User: The target is the DUF3168 domain-containing protein.

Target sequence: MFDILSAKIVDILESNDLIQEVFPYEVEQFSGDPAVTVTPSSNENDYNTTEENVRIYAFTIRIFVSRTSRTKKEADEVLRDVVDSVLDDFDKDYTFSGISCPTGYTFINSFALPSAWGYSGREDEYRVAELLLKCRVSVDLSAIS

Starting minibinder: GPEEEEREYRALRRAFLREQRARADAIIFPPGGGDGDIDSEASRRNRRLISEMPDDLPEEFERLWEEARA

In silico complex, binder last:
């Protein structure tokens, strides 16, 4: 399920005109910016409590803007615009239109929140914003066996 | 009708997200917040706190969402 969700998340982000590069894994250096990484968050099955249960598949989305060509203020302003645009993308497609789930799995919705701001790289080379994206999926346990 | 219910659901969802995002921002940006390493202990704590915030709409709003999907 993570691979299917990751592919859809990447498709949404690659359709954003403000984003130059998107990677479904951690990357420390980028050839263009703004650049985005998408990785699974810590625990993939935080809410599997019943057979008619909703599972939460969580992703960490990090957005990187280079500091080498920008002042701190300029980097903050660019990054805020990209964050707002990305949040808008997920709000508009909160049902992940066109996603094809395996038997027994049904996509419900996604929910994106800012989770961190900071710097990364040597000498604060990148200004970074992090989003937590939670994807809610209904699971019919009797159908997946 | 179903179109009206979907519009109401989208409005309620937008208001809920705005509130949750404002609470997340307050966690990220106390004085001096957001100026450290993205992998710092402060960032890990913030991420944990935000992951524990309510991420579901209230029960009455979810009923409207199910009807809008039908």
């Amino acid at each position: 399920m993570f691979d299917i969700l990751s592919a859809k998340i990447v498709d949404i982000l690659e359709s954003n005109d403000l984003i130059q590069e998107v990677f479904p894994y951690e990357v420390e250096q980028f050839s263009g910016d703004p650049a985005v990484t998408v990785t699974p968050s810590s625990n993939e099955n935080d809410y599997n409590t019943t057979e008619e249960n909703v599972r939460i598949y969580a992703f960490t989305i990090r957005i990187f803007v280079s500091r080498t060509s920008r002042t701190k203020k300029e980097a903050d302003e660019v990054l805020r615009d990209v964050v707002d645009s990305v949040l808008d993308d997920f709000d508009k497609d909160y049902t992940f239109s066109g996603i094809s789930c395996p038997t027994g799995y049904t996509f419900i919705n996604s929910f994106a929140l800012p989770s961190a701001w900071g710097y990364s790289g040597r000498e604060d080379e990148y200004r970074v914003a992090e989003l937590l994206l939670k994807c809610r999926v209904s699971v019919d346990l009797s159908a997946i066996s | 009708g179903p179109e009206e219910e979907e519009r109401e659901y989208r409005a309620l969802r937008r208001a809920f997200l705005r509130e949750q995002r404002a609470r997340a921002d307050a966690i990220i940006f106390p004085p001096g917040g957001g100026d450290g390493d993205i992998d710092s202990e402060a960032s890990r704590r913030n991420r944990r706190l935000i992951s524990e915030m309510p991420d579901d709409l209230p029960e009455e709003f979810e009923r409207l969402w199910e009807e809008a999907r039908a």

All structures and binding outcomes here are computed predictions, not measurements.

What happens when the binder takes F29L, I50F and P54A together?

Model: Predicted affinity is higher, and this mutant becomes the incumbent. In the binder's loop, L29 rests against target W117, as the phenylalanine did. In its second helix, F50 keeps target S115 but leaves L113, while A54 meets target K134 where the proline only grazed F111. In the first helix, binder R13 gains a salt bridge to target D91. Alanine suits a helix better than proline, which may help, but no single mutation can take the credit.

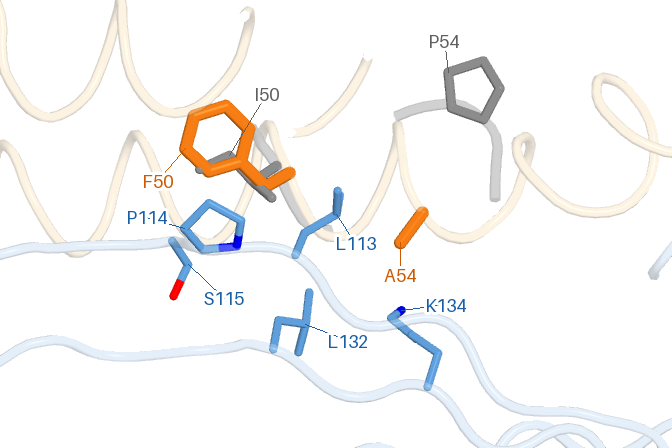
Close-up of I50F and P54A near target L113, S115 and K134, with old side chains gray, new ones orange and target residues blue. Here and below, any dashes link polar atoms that lie close in one sampled model; some don't hold up in repeat predictions, and the text doesn't count them.

User: With those carried forward, what does R47V do?

Model: Predicted affinity is about the same, so the incumbent stays. In the second helix, binder R47 forms a salt bridge with target E130 but also sits near the like charge of target R62. Valine gives up both and touches target S115. Binder R44 takes over the same attraction and repulsion, which may explain why little changes.

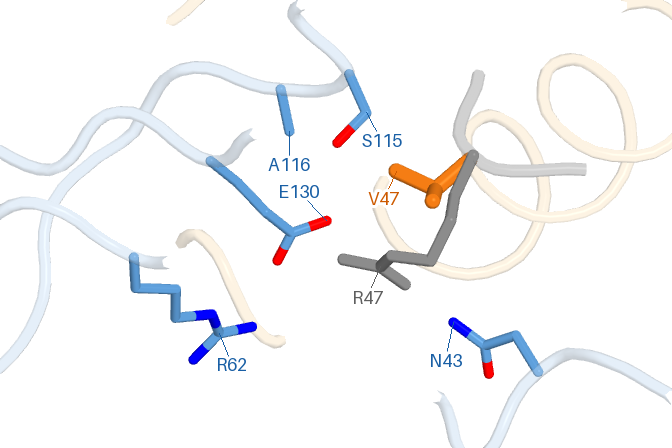
Close-up of R47V with target R62, S115 and E130.

User: And A54V, further along that helix?

Model: It lowers predicted affinity and is dropped. The alanine lies against target K134, whereas valine leans on target L113 and hydrogen bonds to K134 through its backbone. Binder S51 loses its own backbone bond to that lysine. A branched side chain may sit less comfortably in this part of the helix.

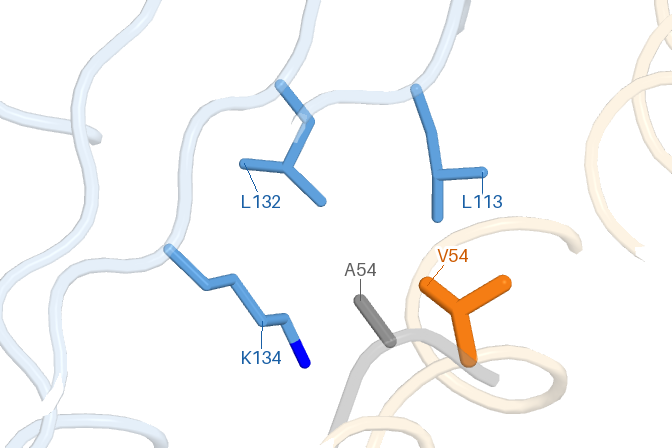
Close-up of A54V with target L113, L132 and K134.

User: What about G36S in the binder's loop?

Model: Predicted affinity is much lower, so glycine stays. Both residues make a backbone-to-backbone hydrogen bond with target Y119, and the contacts don't explain the drop. Possibly the loop needs a backbone conformation that glycine adopts easily and serine does not.

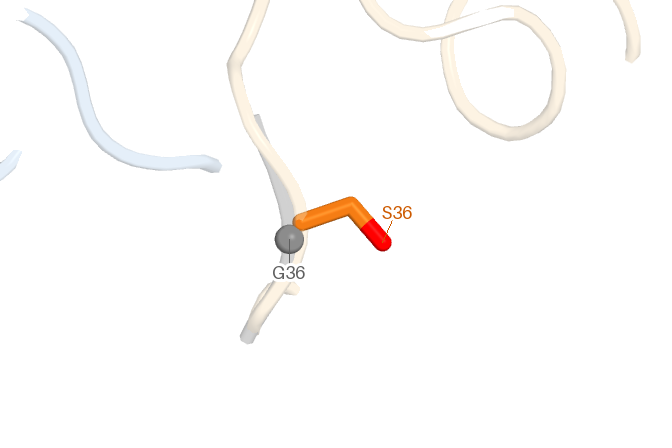
Close-up of G36S, with no target residue near enough to be drawn.

User: How does A24L fare in the first helix?

Model: It leaves predicted affinity essentially unchanged and is not kept. Alanine only brushes target P114, while leucine reaches both P114 and L113. There is apparently room for a larger hydrophobic side chain, but little reward for it.

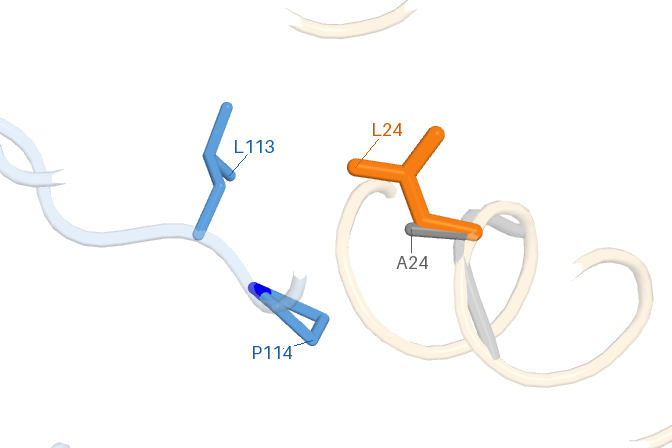
Close-up of A24L with target L113 and P114.

User: What comes of I38T?

Model: This mutant has lower predicted affinity and is set aside. From the binder's loop, I38 nestles against target R62, V128 and the strand from A116 to Y119, with a backbone hydrogen bond to Y119. Threonine holds no lasting contact, and the binder shifts its pose, losing the salt bridge from its R13 to target D91. The smaller, more polar side chain seems unable to anchor the loop.

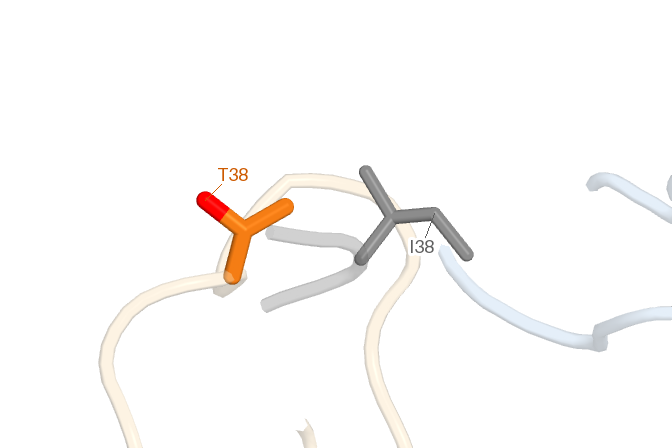
Close-up of I38T, with the old binder laid onto the new pose and no target residue near enough to be drawn.

User: And I38W at the same position?

Model: Predicted affinity falls sharply, so isoleucine remains. Of the isoleucine's partners, tryptophan retains only target G118 and V128. The surrounding loop also lets go: binder G34 loses its hydrogen bond to target R127, binder G36 its bond to target Y119, and binder D39 its salt bridge to target R62. Together with threonine, this suggests the site needs a hydrophobic side chain of the right size.

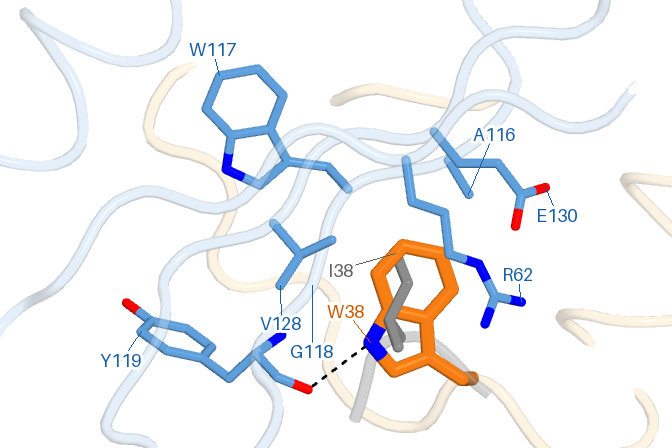
Close-up of I38W with target R62, A116 to Y119, V128 and E130.

User: What does L17V do in the first helix?

Model: The result is lower predicted affinity, and the incumbent stands. Leucine and valine both touch target F111, though binder P58 loses contact with target R136. The contacts give no clear cause. Valine is shorter and less favorable in a helix, so it may cover the aromatic ring less well.

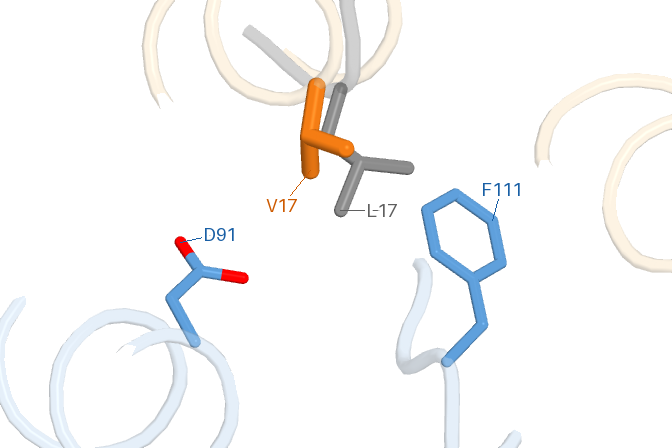
Close-up of L17V with target D91 and F111.

User: How about F50L?

Model: Predicted affinity is higher, making this the new incumbent. Leucine sits against target S115 just as phenylalanine did, and nearby binder M53 now reaches target L113. The smaller, more flexible side chain may let the second helix settle better against this strand.

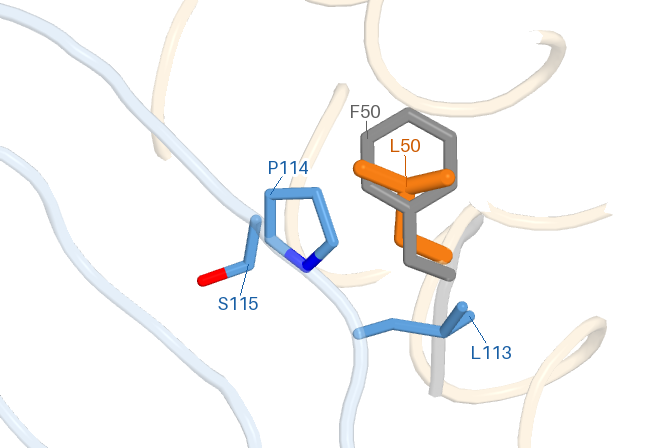
Close-up of F50L with target L113, P114 and S115.

User: Building on that, what happens with Y9M, R13Y and L57I together?

Model: The combination has much lower predicted affinity and is discarded. In the first helix, M9 only skims target Y94, where the tyrosine rested firmly. Binder Y13 keeps the arginine's contact with Y94 and its hydrogen bond to the target S110 backbone, but loses target F111 and the salt bridge to D91. In the second helix, I57 touches target F111 and L113, as leucine did. The changes around Y94 and D91 are plausible causes, but their effects cannot be separated.

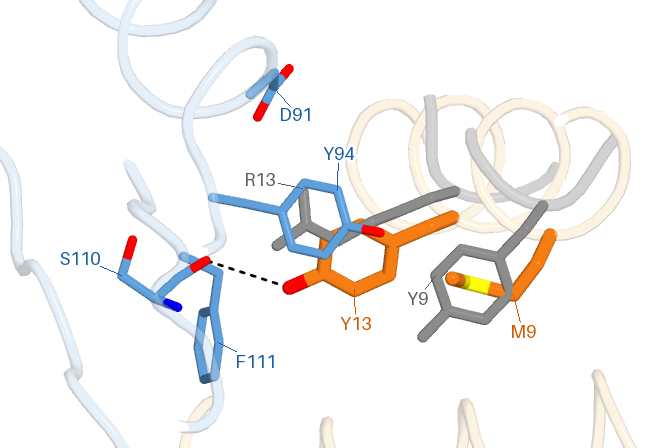
Close-up of R13Y and Y9M with target D91, Y94, S110 and F111.

User: What is the effect of D25M?

Model: Predicted affinity hardly moves, and the mutation is left out. The aspartate, in the first helix, makes only glancing contact with target P114, while methionine lies against P114 and W117. Meanwhile binder A24 loses P114 and binder I38 loses target G118, so gains and losses may cancel.

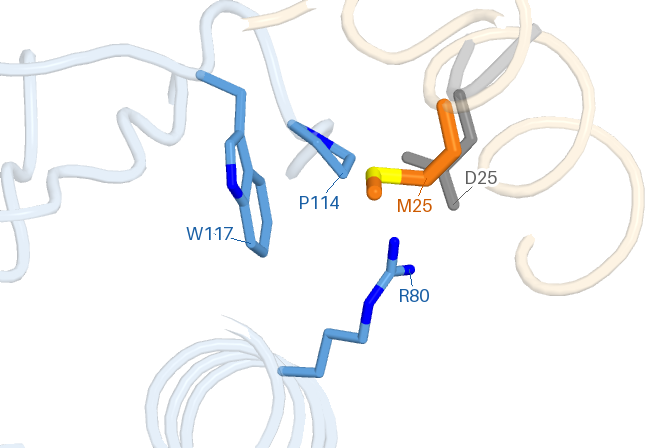
Close-up of D25M with target R80, P114 and W117.

User: And I28K, at the end of that helix?

Model: It gives much lower predicted affinity, so I28 stays. Isoleucine covers the target stretch from P114 to W117. Lysine keeps S115 and hydrogen bonds to the P114 backbone, but abandons A116 and W117, and binder L29 comes away from W117 too. A charged group seems a poor substitute for hydrophobic cover on this largely nonpolar patch.

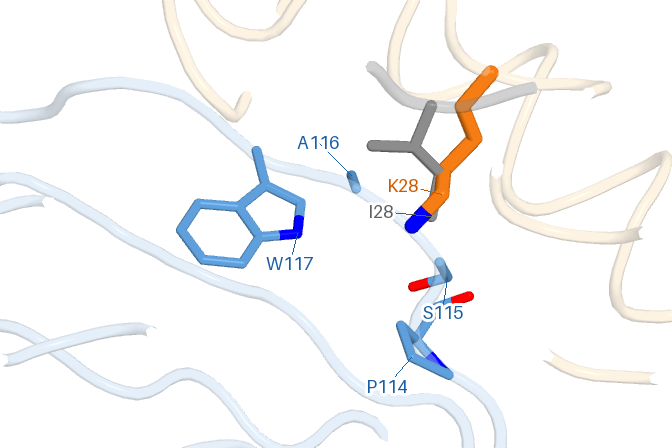
Close-up of I28K with target P114, S115, A116 and W117.

User: What about combining D35G, L50A and S51T?

Model: Predicted affinity drops a long way, and none is carried forward. In the loop, G35 forfeits the aspartate's salt bridge to target K72. In the second helix, A50 still touches target S115, with less side chain to offer. Binder T51 rests against target N43 and loses the serine's hydrogen bonds to target E44 and K134. The missing polar links may matter, but any of these mutations could be responsible.

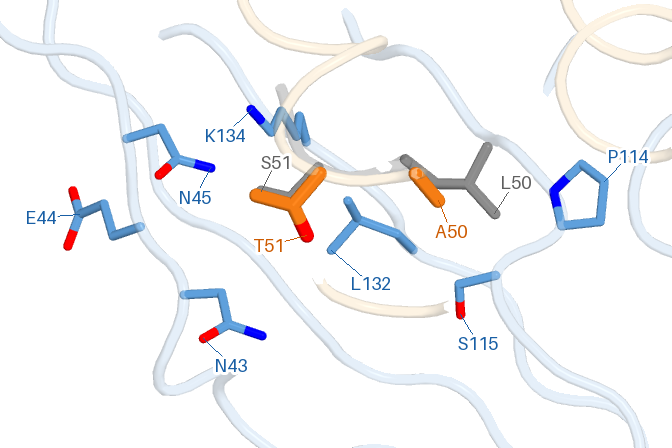
Close-up of S51T and L50A with target N43, E44, S115 and K134.

User: What does Y9H do on its own?

Model: There is no real change in predicted affinity, so the incumbent keeps its tyrosine. Histidine also lies against target Y94 and adds a hydrogen bond to it. Either ring appears to serve at this spot in the first helix.

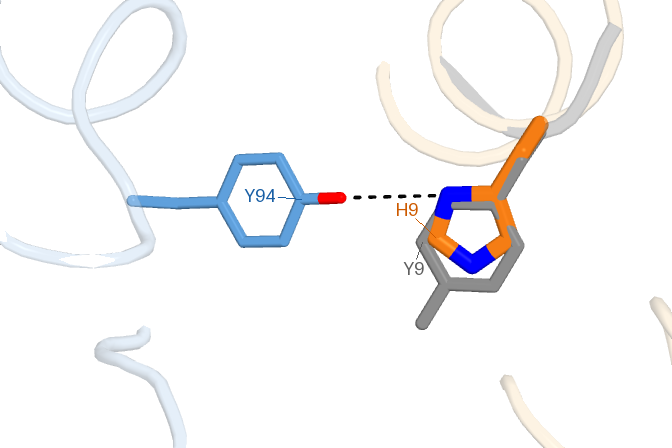
Close-up of Y9H with target Y94.

User: How does R47V behave now that the binder has L50?

Model: Predicted affinity again holds level, and the incumbent is unchanged. Valine touches target S115 and L132, giving up the salt bridge to target E130 along with the repulsion from target R62, which binder R44 now approaches. A salt bridge made beside a like charge may be worth little overall.

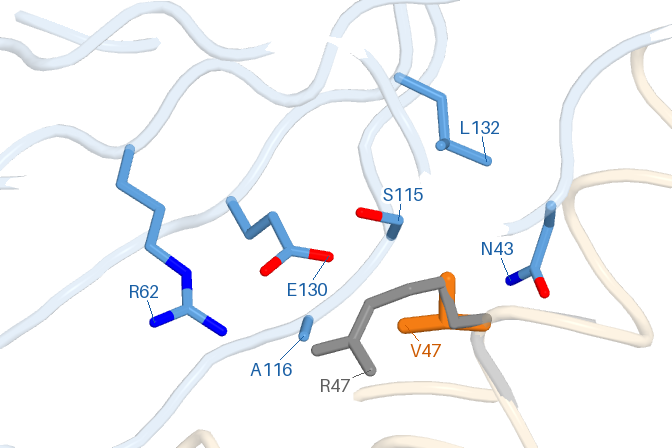
Close-up of R47V with target R62, S115, E130 and L132.

User: And P58I in the second helix?

Model: The two designs have similar predicted affinity, so proline stays. It contacts target F111 and R136, and isoleucine keeps F111 while trading R136 for K134. Binder F16 gains target F111, but binder R13 loses its salt bridge to target D91. The contacts seem to be rearranged without net benefit.

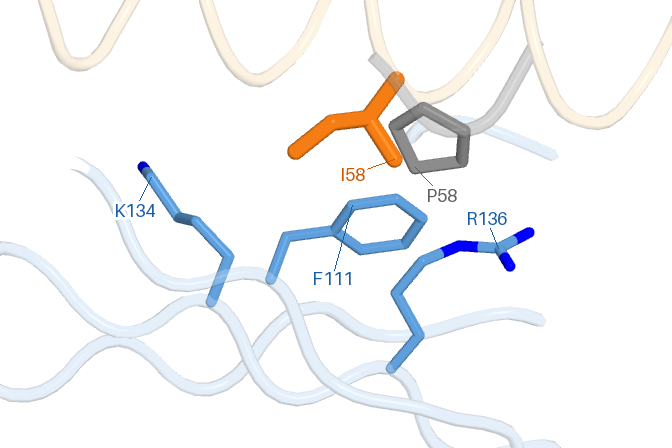
Close-up of P58I with target F111, K134 and R136.

User: What about its neighbor, with E59L?

Model: Predicted affinity stays about where it is, and the mutant is not adopted. The glutamate only brushes target T50, and leucine only brushes target E51. This position lies at the fringe of the interface, where its chemistry probably matters little.

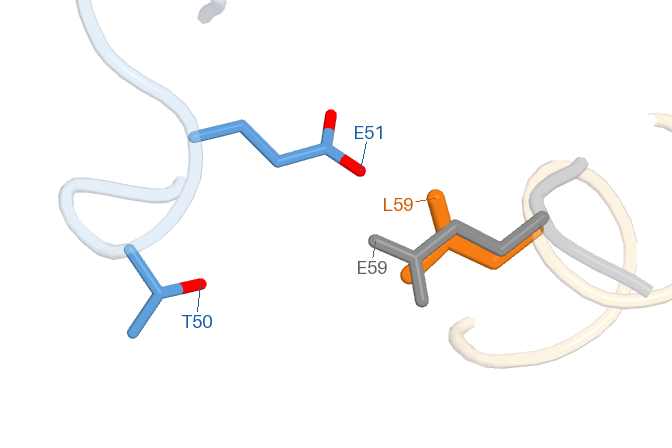
Close-up of E59L with target T50 and E51.

User: What does R13L do?

Model: Predicted affinity is lower, so the arginine is retained. Leucine preserves the contacts with target Y94 and F111 but can form neither the salt bridge to target D91 nor the hydrogen bond to the target S110 backbone. Binder I28 also loses target W117. This suggests that the arginine's charged tip contributes something nonpolar contact alone cannot.

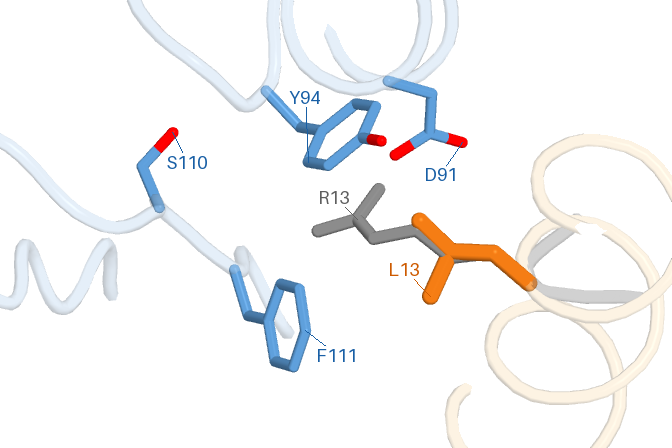
Close-up of R13L with target D91, Y94, S110 and F111.

User: Which design is best overall?

Model: It is the incumbent established by F50L, which differs from the start by F29L, I50L and P54A. Its predicted affinity is much higher than the starting design's, and its interface is modelled with confidence.

Final sequence: GPEEEEREYRALRRAFLREQRARADAIILPPGGGDGDIDSEASRRNRRLLSEMADDLPEEFERLWEEARA

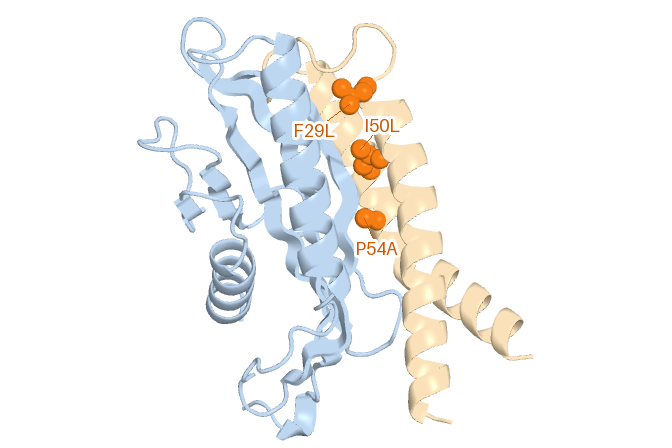
The whole final complex, with the target pale blue, the binder pale orange and side chains that differ from the start as orange spheres.

User: What does this target want from a binder?

Model: The predictions favor well-fitted hydrophobic side chains along the target stretch from F111 to Y119, flanked by polar links. In the binder's first helix, that means leucine at 17 against target F111 and isoleucine at 28 over target P114 to W117. They also favor arginine at 13, reaching target D91 and the S110 backbone, while tyrosine or histidine serves at 9 beside target Y94. Binder R21 also pairs with target D91, though no mutant tests it.

In the binder's loop, they favor glycine at 36 and isoleucine at 38, both bonded through the backbone to target Y119. In the second helix, leucine is preferred to phenylalanine at 50, and alanine to valine at 54. Binder D35, paired with target K72, and binder S51, bonded to target E44 and K134, are sensible to keep, although they are changed only as part of a group.

Extra hydrophobic side chains at binder positions 24, 25, 47, 58 and 59 bring no predicted gain. The changes to avoid are lysine at 28, serine at 36, threonine or tryptophan at 38, valine at 17 or 54, and the loss of arginine at 13.